The starting design was a 65-residue minibinder that laid two helices against a nucleoside 2-deoxyribosyltransferase from Erysipelotrichaceae.

Target: MRIYLAGPITGTDDYVERFKEVEESLTSPGIEVVNPVTDLILDYEEYIIRGLKMLAECDWIFMLDGWENSNGAKLEYQYAKTVGKKIVFQGDDNMNFFIEKSLAGITGFFQNLANAVGRSFPLDSQELDDE

Starting binder: MSEEQINLVLAIIREEFEKAAEKFIKKLEESGKFSPEMIEKIKEIIEKGKKEMLEELFKEMEAAQ

The two are predicted to dock like this:
Amino acid sequence: MRIYLAGPITGTDDYVERFKEVEESLTSPGIEVVNPVTDLILDYEEYIIRGLKMLAECDWIFMLDGWENSNGAKLEYQYAKTVGKKIVFQGDDNMNFFIEKSLAGITGFFQNLANAVGRSFPLDSQELDDE
Amino acid sequence: MSEEQINLVLAIIREEFEKAAEKFIKKLEESGKFSPEMIEKIKEIIEKGKKEMLEELFKEMEAAQ
């Protein structure tokens, strides 16, 4: 599983350490962290394109705190949403809790609806088992 | 949670619900067992369920502040 780190870089002095701390925290057997921080001297468009290429090869995007104030991170977020990458947010266990609980609720809603529809109209209920 | 974070969670869940609804309706249509009128009634049930889930989610997130 490959996870891309997205967050503010421009206009902050501690971004190298912030990204490194997250990378070290997430790295484990079976998890590869893709940290886009680089010493390369690139123009702004080239930096953005490089980040999108790295993200394209990942399964997950990890949004560091403050990403809402970063144009690059917001762009990466929209790309991830559009192509269906999995999204995780730093430092807000409540956000992740409510997202996971609600996703389970969606599954339960459609399972119950499939059962109700199957009782009224004989269907092969195995074909209605999804998210 | 900030108001922006609450709104972001609501947007994520609305989108996921709508994707699941599209898949569900597509399966019903492909089965050939449901009239257009029945499909519309099922869509109304789905729309009501989406609204109620998002309203409850909003209340829970506000209460957790």
């Amino acid at each position: 599983m490959r996870i891309y780190l997205a967050g503010p870089i421009t206009g902050t002095d501690d971004y190298v350490e912030r990204f490194k701390e997250v990378e070290e925290s997430l790295t484990s057997p079976g998890i590869e962290v893709v940290n886009p921080v680089t010493d390369l001297i690139l123009d702004y468009e080239e930096y953005i394109i490089r980040g999108l290429k790295m993200l394209a090869e990942c399964d997950w995007i990890f949004m560091l705190d403050g990403w809402e104030n970063s144009n690059g991170a917001k762009l990466e977020y929209q790309y991830a949403k559009t192509v269906g990458k999995k999204i995780v947010f730093q430092g807000d266990d409540n956000m992740n809790f409510f997202i996971e609980k609600s996703l389970a609720g969606i599954t339960g809603f459609f399972q119950n609806l499939a059962n109700a529809v199957g009782r009224s109209f004989p269907l092969d209920s195995q074909e209605l088992d999804d998210e | 949670m900030s108001e922006e974070q609450i709104n972001l969670v609501l947007a994520i869940i609305r989108e996921e619900f709508e994707k699941a609804a599209e898949k569900f309706i597509k399966k019903l249509e492909e089965s050939g067992k449901f009239s257009p009128e029945m499909i519309e009634k099922i869509k109304e049930i789905i729309e009501k369920g989406k609204k109620e889930m998002l309203e409850e989610l909003f209340k829970e997130m506000e209460a957790a502040q």

Both binder helices followed a largely hydrophobic stretch of the target from Met95 to Val117, and the loop between them met the target's Phe121 and Leu123. All structures and binding outcomes here came from prediction, and none was measured. Throughout, mutated residues belong to the binder and the residues they touch to the target.

## Step 1: Both helices and the loop

The mutations were Ile13 to Ser, Phe34 to Thr, Ile46 to Glu and Glu60 to Asp. Ile13 had touched Ser102 and Leu103; Phe34, Val117, Phe121 and Leu123; Ile46, Phe110 and Leu113; and Glu60, Lys101. Predicted affinity was compromised. Asp60 kept the salt bridge and Ser13 hydrogen-bonded to Ser102, but Thr34 only grazed Leu123, so lost hydrophobic cover was a plausible cause.

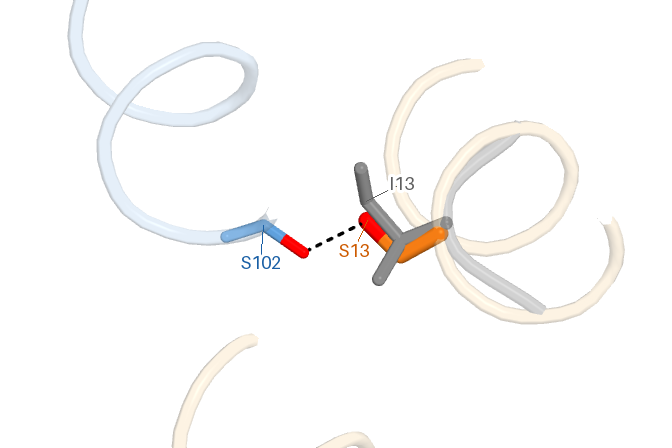
Ile13 to Ser by Ser102, with the old side chain gray, the new one orange and target residues blue. The close-ups each come from a single predicted structure, whose polar contacts are dashed; the text counts only contacts that most of the models share.

## Step 2: Positions 5, 24, 31 and 53

Gln5 went to Ala, Phe24 to Gln, Ser31 to Ala and Met53 to Leu. Gln5 had hydrogen-bonded to Asp92, Phe24 lay against Phe110, Leu113, Ala114 and Leu128, Ser31 brushed Leu123, and Met53 covered Gly105 and Ile106. This was predicted to be a poorer binder than the incumbent. Gln24 retained only Phe110, suggesting that a polar amide filled this greasy patch badly, though positions 5 and 53 also shed contacts.

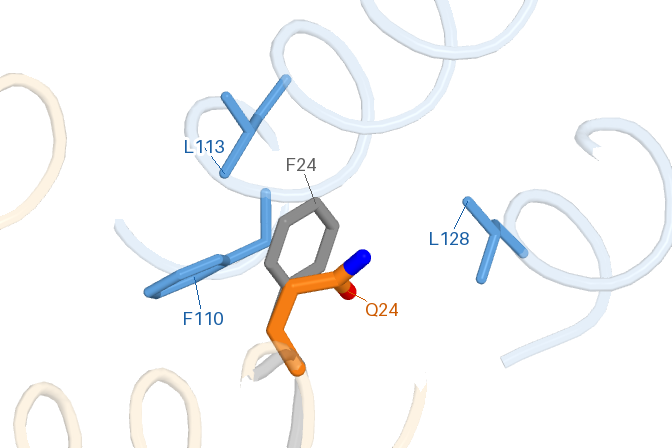
Phe24 to Gln, with Phe110, Leu113 and Leu128.

## Step 3: Positions 5, 38 and 64

Gln5 to Lys, beside Asp92, came with Met38 to Ser at Phe121 and Ala64 to Val at Phe98. Modelled engagement remained about steady. Lys5 formed a salt bridge with Asp92 and the other two kept their partners, which probably explained the tolerance.

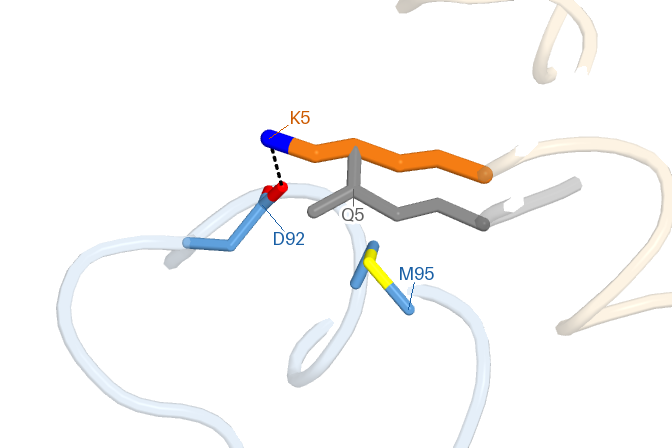
Gln5 to Lys, with Asp92 and Met95.

## Step 4: Positions 17, 33, 46 and 57

This step combined Phe17 to Leu, Lys33 to Phe, Ile46 to Val and Leu57 to Val. Phe17 had spanned Ile106, Phe109 and Phe110, Lys33 bonded to the Pro122 backbone, Ile46 met Phe110 and Leu113, and Leu57 met Phe98. Computed binding deteriorated. The pose shifted, with Leu17 losing both aromatic partners and Val46 losing Leu113. Shrinking three hydrophobic side chains together may have left the interface underfilled.

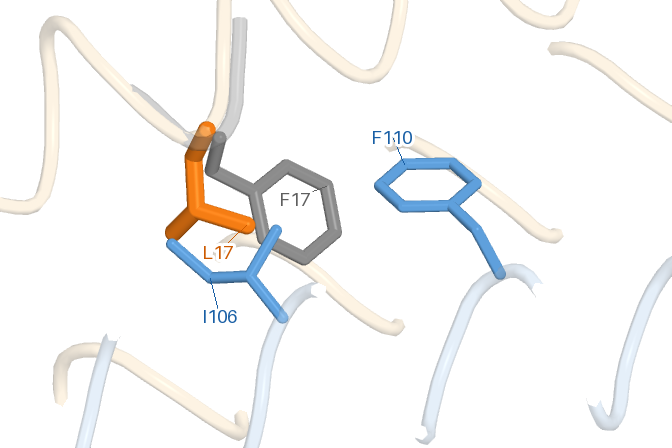
Phe17 to Leu, with Ile106 and Phe110.

## Step 5: Positions 21, 27 and 33

Ala21 to Gly, at Phe110, accompanied Lys27 to Phe and Lys33 to Arg. Lys27 had paired with Asp130, and the two lysines had bonded to the backbones of Glu127 and Pro122. Predicted binding was essentially unchanged. Those polar links all vanished, suggesting they mattered little, while Phe27 still leaned on Glu127 and Leu128.

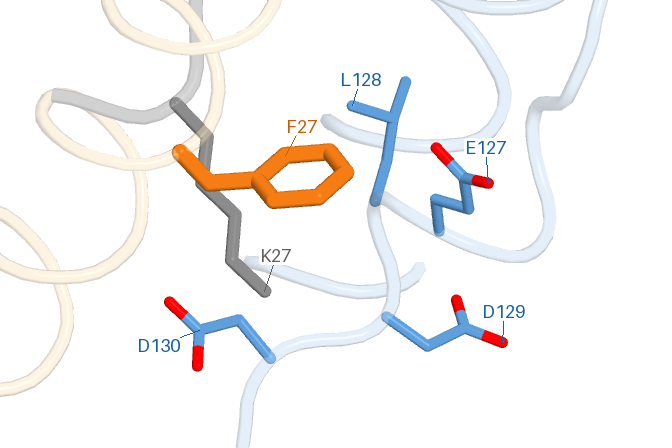
Lys27 to Phe, with Glu127, Leu128, Asp129 and Asp130.

## Step 6: Two glutamates

Glu16, resting on Leu103, went to Trp, and Glu60, paired with Lys101, went to Phe. The prediction was a decline from the incumbent. Trp16 found no additional partner, and Phe60 exchanged the salt bridge for contact with Leu26, possibly a poor trade.

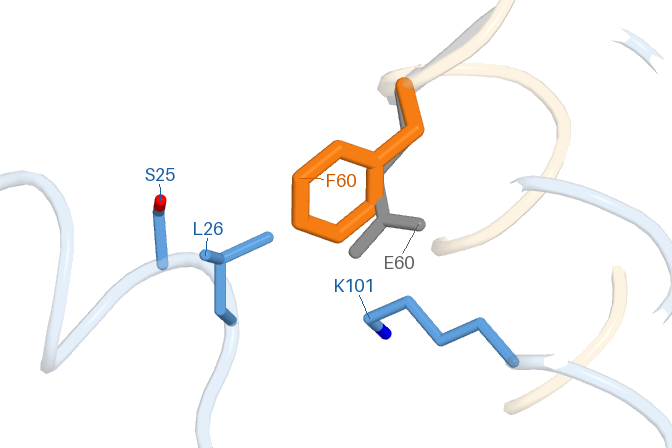
Glu60 to Phe, with Ser25, Leu26 and Lys101.

## Step 7: Positions 5, 57 and 60

Gln5 to Phe, Leu57 to Val and Glu60 to Asp altered the partners of Asp92, Phe98 and Lys101, respectively. Expected affinity suffered. Asp60 preserved the salt bridge, but Phe5 could not hydrogen-bond to Asp92 and Val57 fell away from Phe98. Either loss could have contributed.

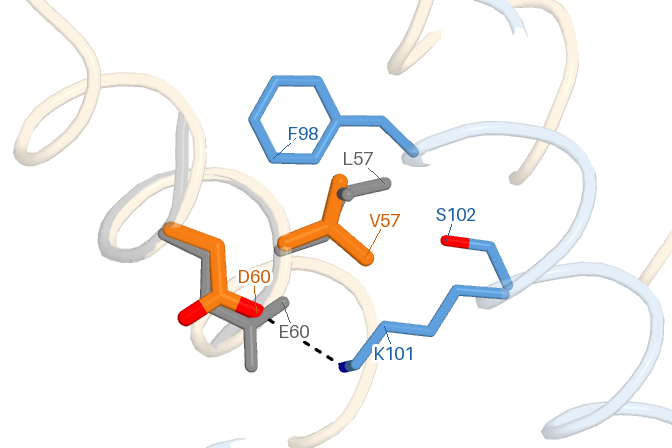
Glu60 to Asp and Leu57 to Val, with Phe98, Lys101 and Ser102.

## Step 8: Positions 12, 17, 46 and 53

Ile12 to Leu, at Phe89, joined Phe17 to Tyr, Ile46 to Asn and Met53 to Phe, all along the stretch from Gly105 to Leu113. The variant was predicted to be on par with the incumbent. Leu12 moved to Ile99, Tyr17 kept all three partners, and Phe53 added Ser102, perhaps offsetting Asn46's loss of Leu113.

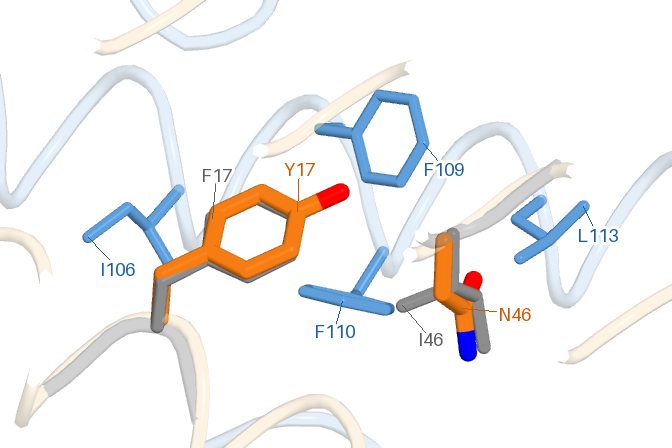
Phe17 to Tyr and Ile46 to Asn, with Ile106, Phe109, Phe110 and Leu113.

## Step 9: Positions 1, 34, 45 and 61

The mutations were Met1 to Leu, Phe34 to Met, Ile45 to Val and Met61 to Val. Met1 had touched Asn94, Met95 and Phe98; Phe34, Val117, Phe121 and Leu123; and Met61, Phe98. Ile45 had skimmed Phe109 and Leu113. Modelled engagement faded. Leu1 lost Asn94 and Met34 held only Phe121, hinting again that the loop benefited from a broad ring.

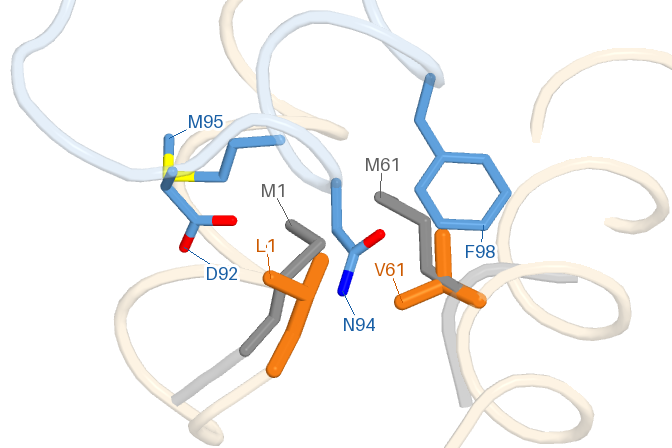
Met1 to Leu and Met61 to Val, with Asp92, Asn94, Met95 and Phe98.

## Step 10: Positions 13 and 49

Ile13 to Ser, at Ser102 and Leu103, returned alongside Gly49 to Trp, where glycine had just reached Phe109. Computed binding fell below the incumbent's. Trp49 covered Ile106 and Phe109, while Ser13 again gave up Leu103 and hydrogen-bonded to Ser102. That bond may have been a weak substitute for nonpolar packing.

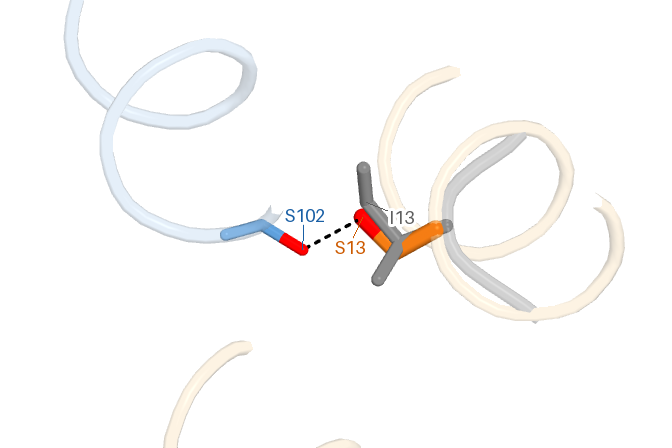
Ile13 to Ser, with Ser102.

## Step 11: Positions 1, 28, 33 and 60

Met1 to Leu, near Met95, and Glu60 to Asp, at Lys101, came with Leu28 to Phe and Lys33 to Met. Leu28 had grazed Val117, Leu123 and Leu128, and Lys33 had bonded to Pro122. Predicted binding was reduced. Leu1 and Asp60 kept their partners and Phe28 settled on Val117, but the pose shifted and Phe89 was released. The contacts singled out no culprit.

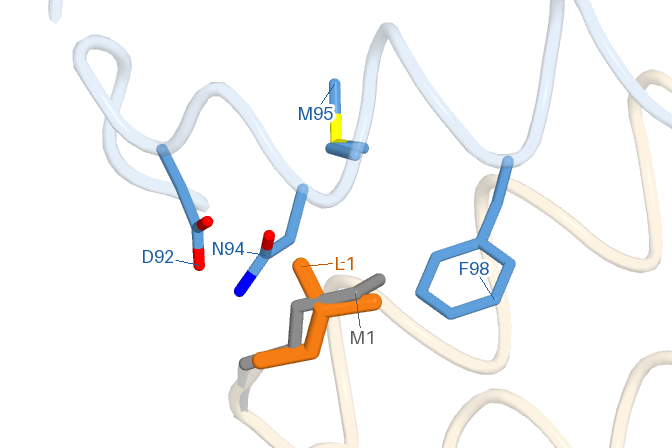
Met1 to Leu, with Asp92, Asn94, Met95 and Phe98.

## Step 12: Positions 7 and 15

Asn7, which had no stable partner, went to Glu, and Glu15, salt-bridged to Lys81, went to Gly. The prediction was an improvement, and this became the incumbent. Glu7 lay against Trp60 and paired with Lys86, while the binder's Leu8 left Phe89 for Trp60 and Val88. Adding one charged anchor while removing another may have reseated the first helix.

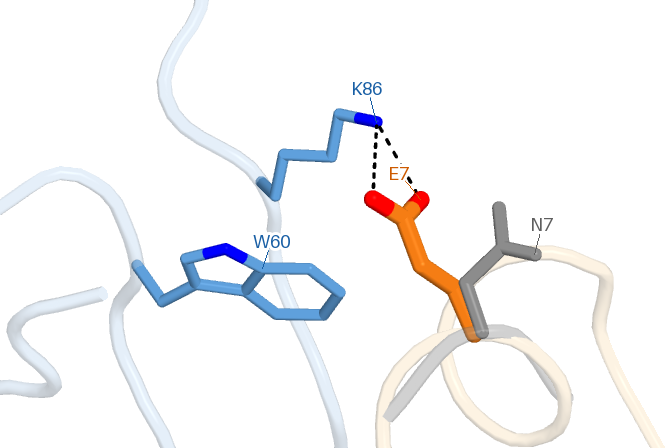
Asn7 to Glu, with Trp60 and Lys86.

## Step 13: Positions 11, 19 and 53

Ala11 to Glu faced the target's Met1, Lys19 to Glu faced Pro29, and Met53 to Phe faced Gly105 and Ile106. Expected affinity improved, and all three were carried forward. The glutamates kept the same partners, and Phe53 extended to Ser102. A flat ring plausibly suited the surface over glycine, though its earlier appearance in a neutral set left the credit uncertain.

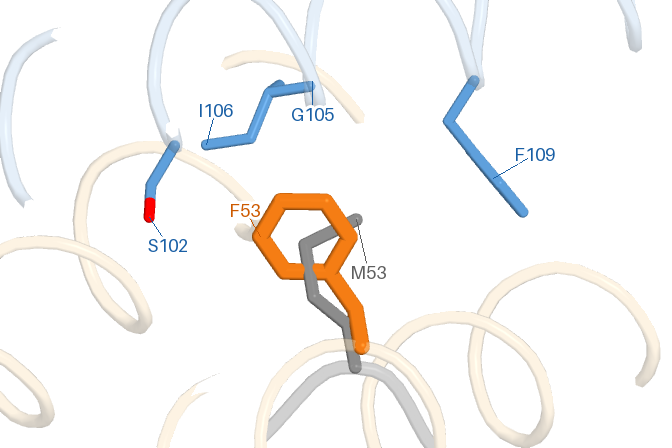
Met53 to Phe, with Ser102, Gly105, Ile106 and Phe109.

## Step 14: Positions 22 and 33

Glu22 to Arg and Lys33 to Arg changed residues without lasting target contacts in the incumbent. The variant was predicted to bind about as well and was not kept. Arg22 brushed Pro29 and Arg33 met Leu123, apparently too peripheral to matter.

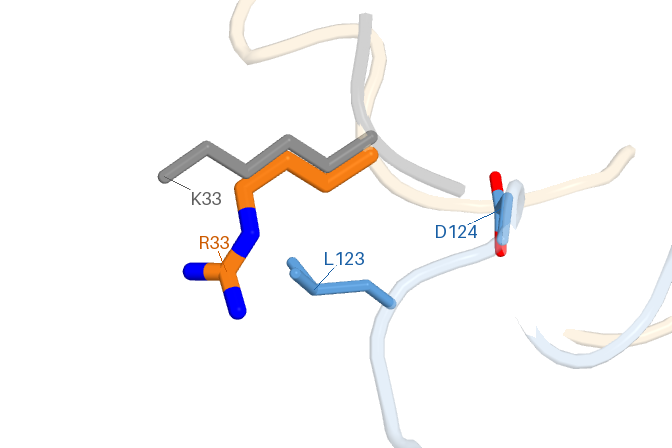
Lys33 to Arg, with Leu123 and Asp124.

## Step 15: Positions 4, 9, 12 and 38

This step made Glu4 to Val, Val9 to Tyr, Ile12 to Gln and Met38 to His. Glu4 had touched Ile87; Val9, Met95 and Ile99; and Ile12, Leu26, Ser28 and Ile31. Met38 had been free. Modelled engagement weakened sharply. Tyr9 gained hydrogen bonds, but the pose shifted and Val4 and Gln12 disengaged. Crowding at position 9 and polarity at 12 were both plausible causes.

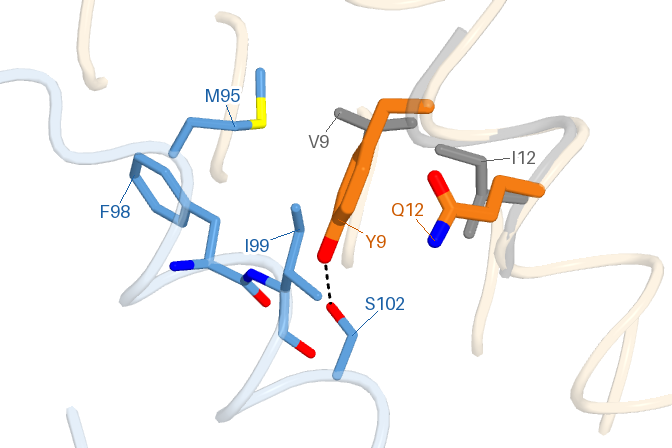
Val9 to Tyr and Ile12 to Gln, with Met95, Phe98, Ile99 and Ser102.

## Step 16: Positions 4, 12, 16 and 55

Glu4 went to Ala, Ile12 to Val, Glu16 to Arg and Glu55 to Ser. Glu4 had met Ile87, Ile12 sat against Leu26, Ser28 and Ile31, Glu16 touched Ser28, Pro29 and Leu103, and Glu55 was free. Computed binding improved, giving a new incumbent. Val12 and Arg16 both made backbone hydrogen bonds with Ser28, and the binder's Leu8 reached Leu26. The smaller, still hydrophobic valine may have let the helix approach more closely.

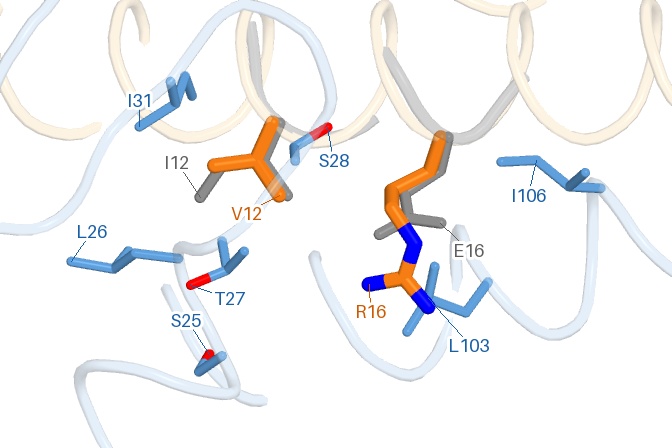
Glu16 to Arg and Ile12 to Val, with Leu26, Ser28, Ile31 and Leu103.

## Step 17: Positions 1 and 57

Met1 to Tyr and Leu57 to Ile changed two partners of Phe98, the first of which also touched Asn94 and Met95. Predicted binding was reduced. Ile57 stayed on Phe98, but Tyr1 and the binder's Ala64 both left it, suggesting a looser fit around that ring.

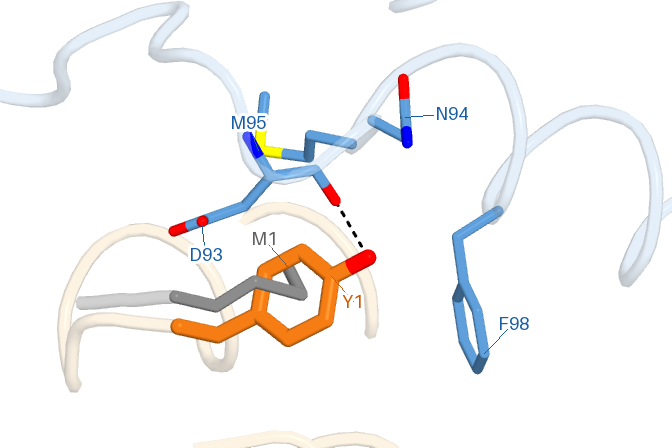
Met1 to Tyr, with Asp93, Asn94, Met95 and Phe98.

## Step 18: Positions 1, 46 and 57

Met1 to Gln and Leu57 to Thr, both at Phe98, came with Ile46 to Phe, at Phe110 and Leu113. The prediction was a steep decline. Phe46 added Phe109, but Gln1 lost its packing and Thr57 turned to hydrogen-bond with Ser102. Stripping two hydrophobic neighbours from Phe98 probably outweighed any gain.

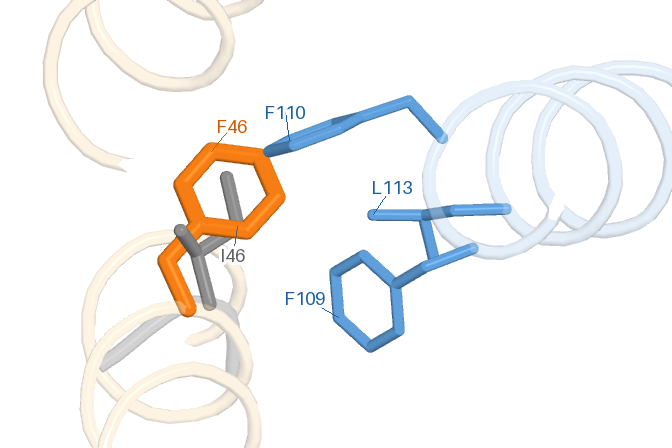
Ile46 to Phe, with Phe109, Phe110 and Leu113.

## The overall best

The step 16 design, carrying the mutations of steps 12, 13 and 16, was predicted to bind far better than the start, with a confidently modelled interface.

Final binder: MSEAQIELVLEVIRGRFEEAAEKFIKKLEESGKFSPEMIEKIKEIIEKGKKEFLSELFKEMEAAQ

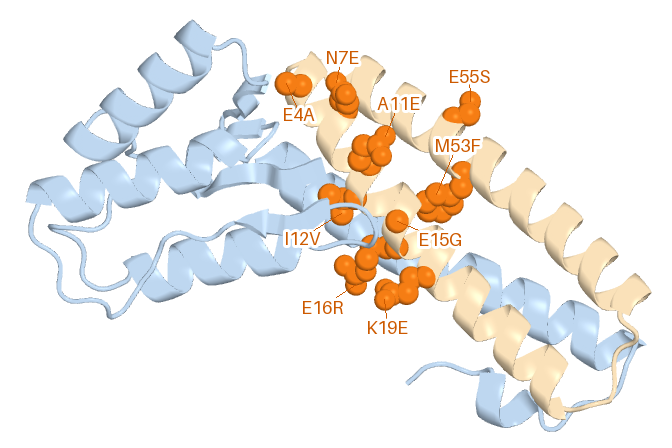
The final complex, with the target pale blue, the binder pale orange and changed side chains as orange spheres.

## What the target wanted

Because mutations always came in groups, these preferences were inferred. The predictions favored a continuous hydrophobic face on the binder: Met1, Leu57 and Met61 around the target's Phe98, Ile13 against Leu103, aromatic rings at 17 and 24 against Phe110, Phe53 over Gly105, and Phe34 against Val117, Phe121 and Leu123. Along the first helix they favored Glu7 paired with the target's Lys86, Leu8 against Trp60, small hydrophobic residues at 9 and 12, and Arg16 beside Ser28.

Binder positions 22, 27 and 33 looked more permissive. Every set that replaced the binder's Met1, Ile13, Phe34, Leu57 or Glu60 was predicted to bind worse, even when the change was conservative. Above all, the predictions argued against giving up hydrophobic packing for a polar side chain, even one that found a hydrogen bond.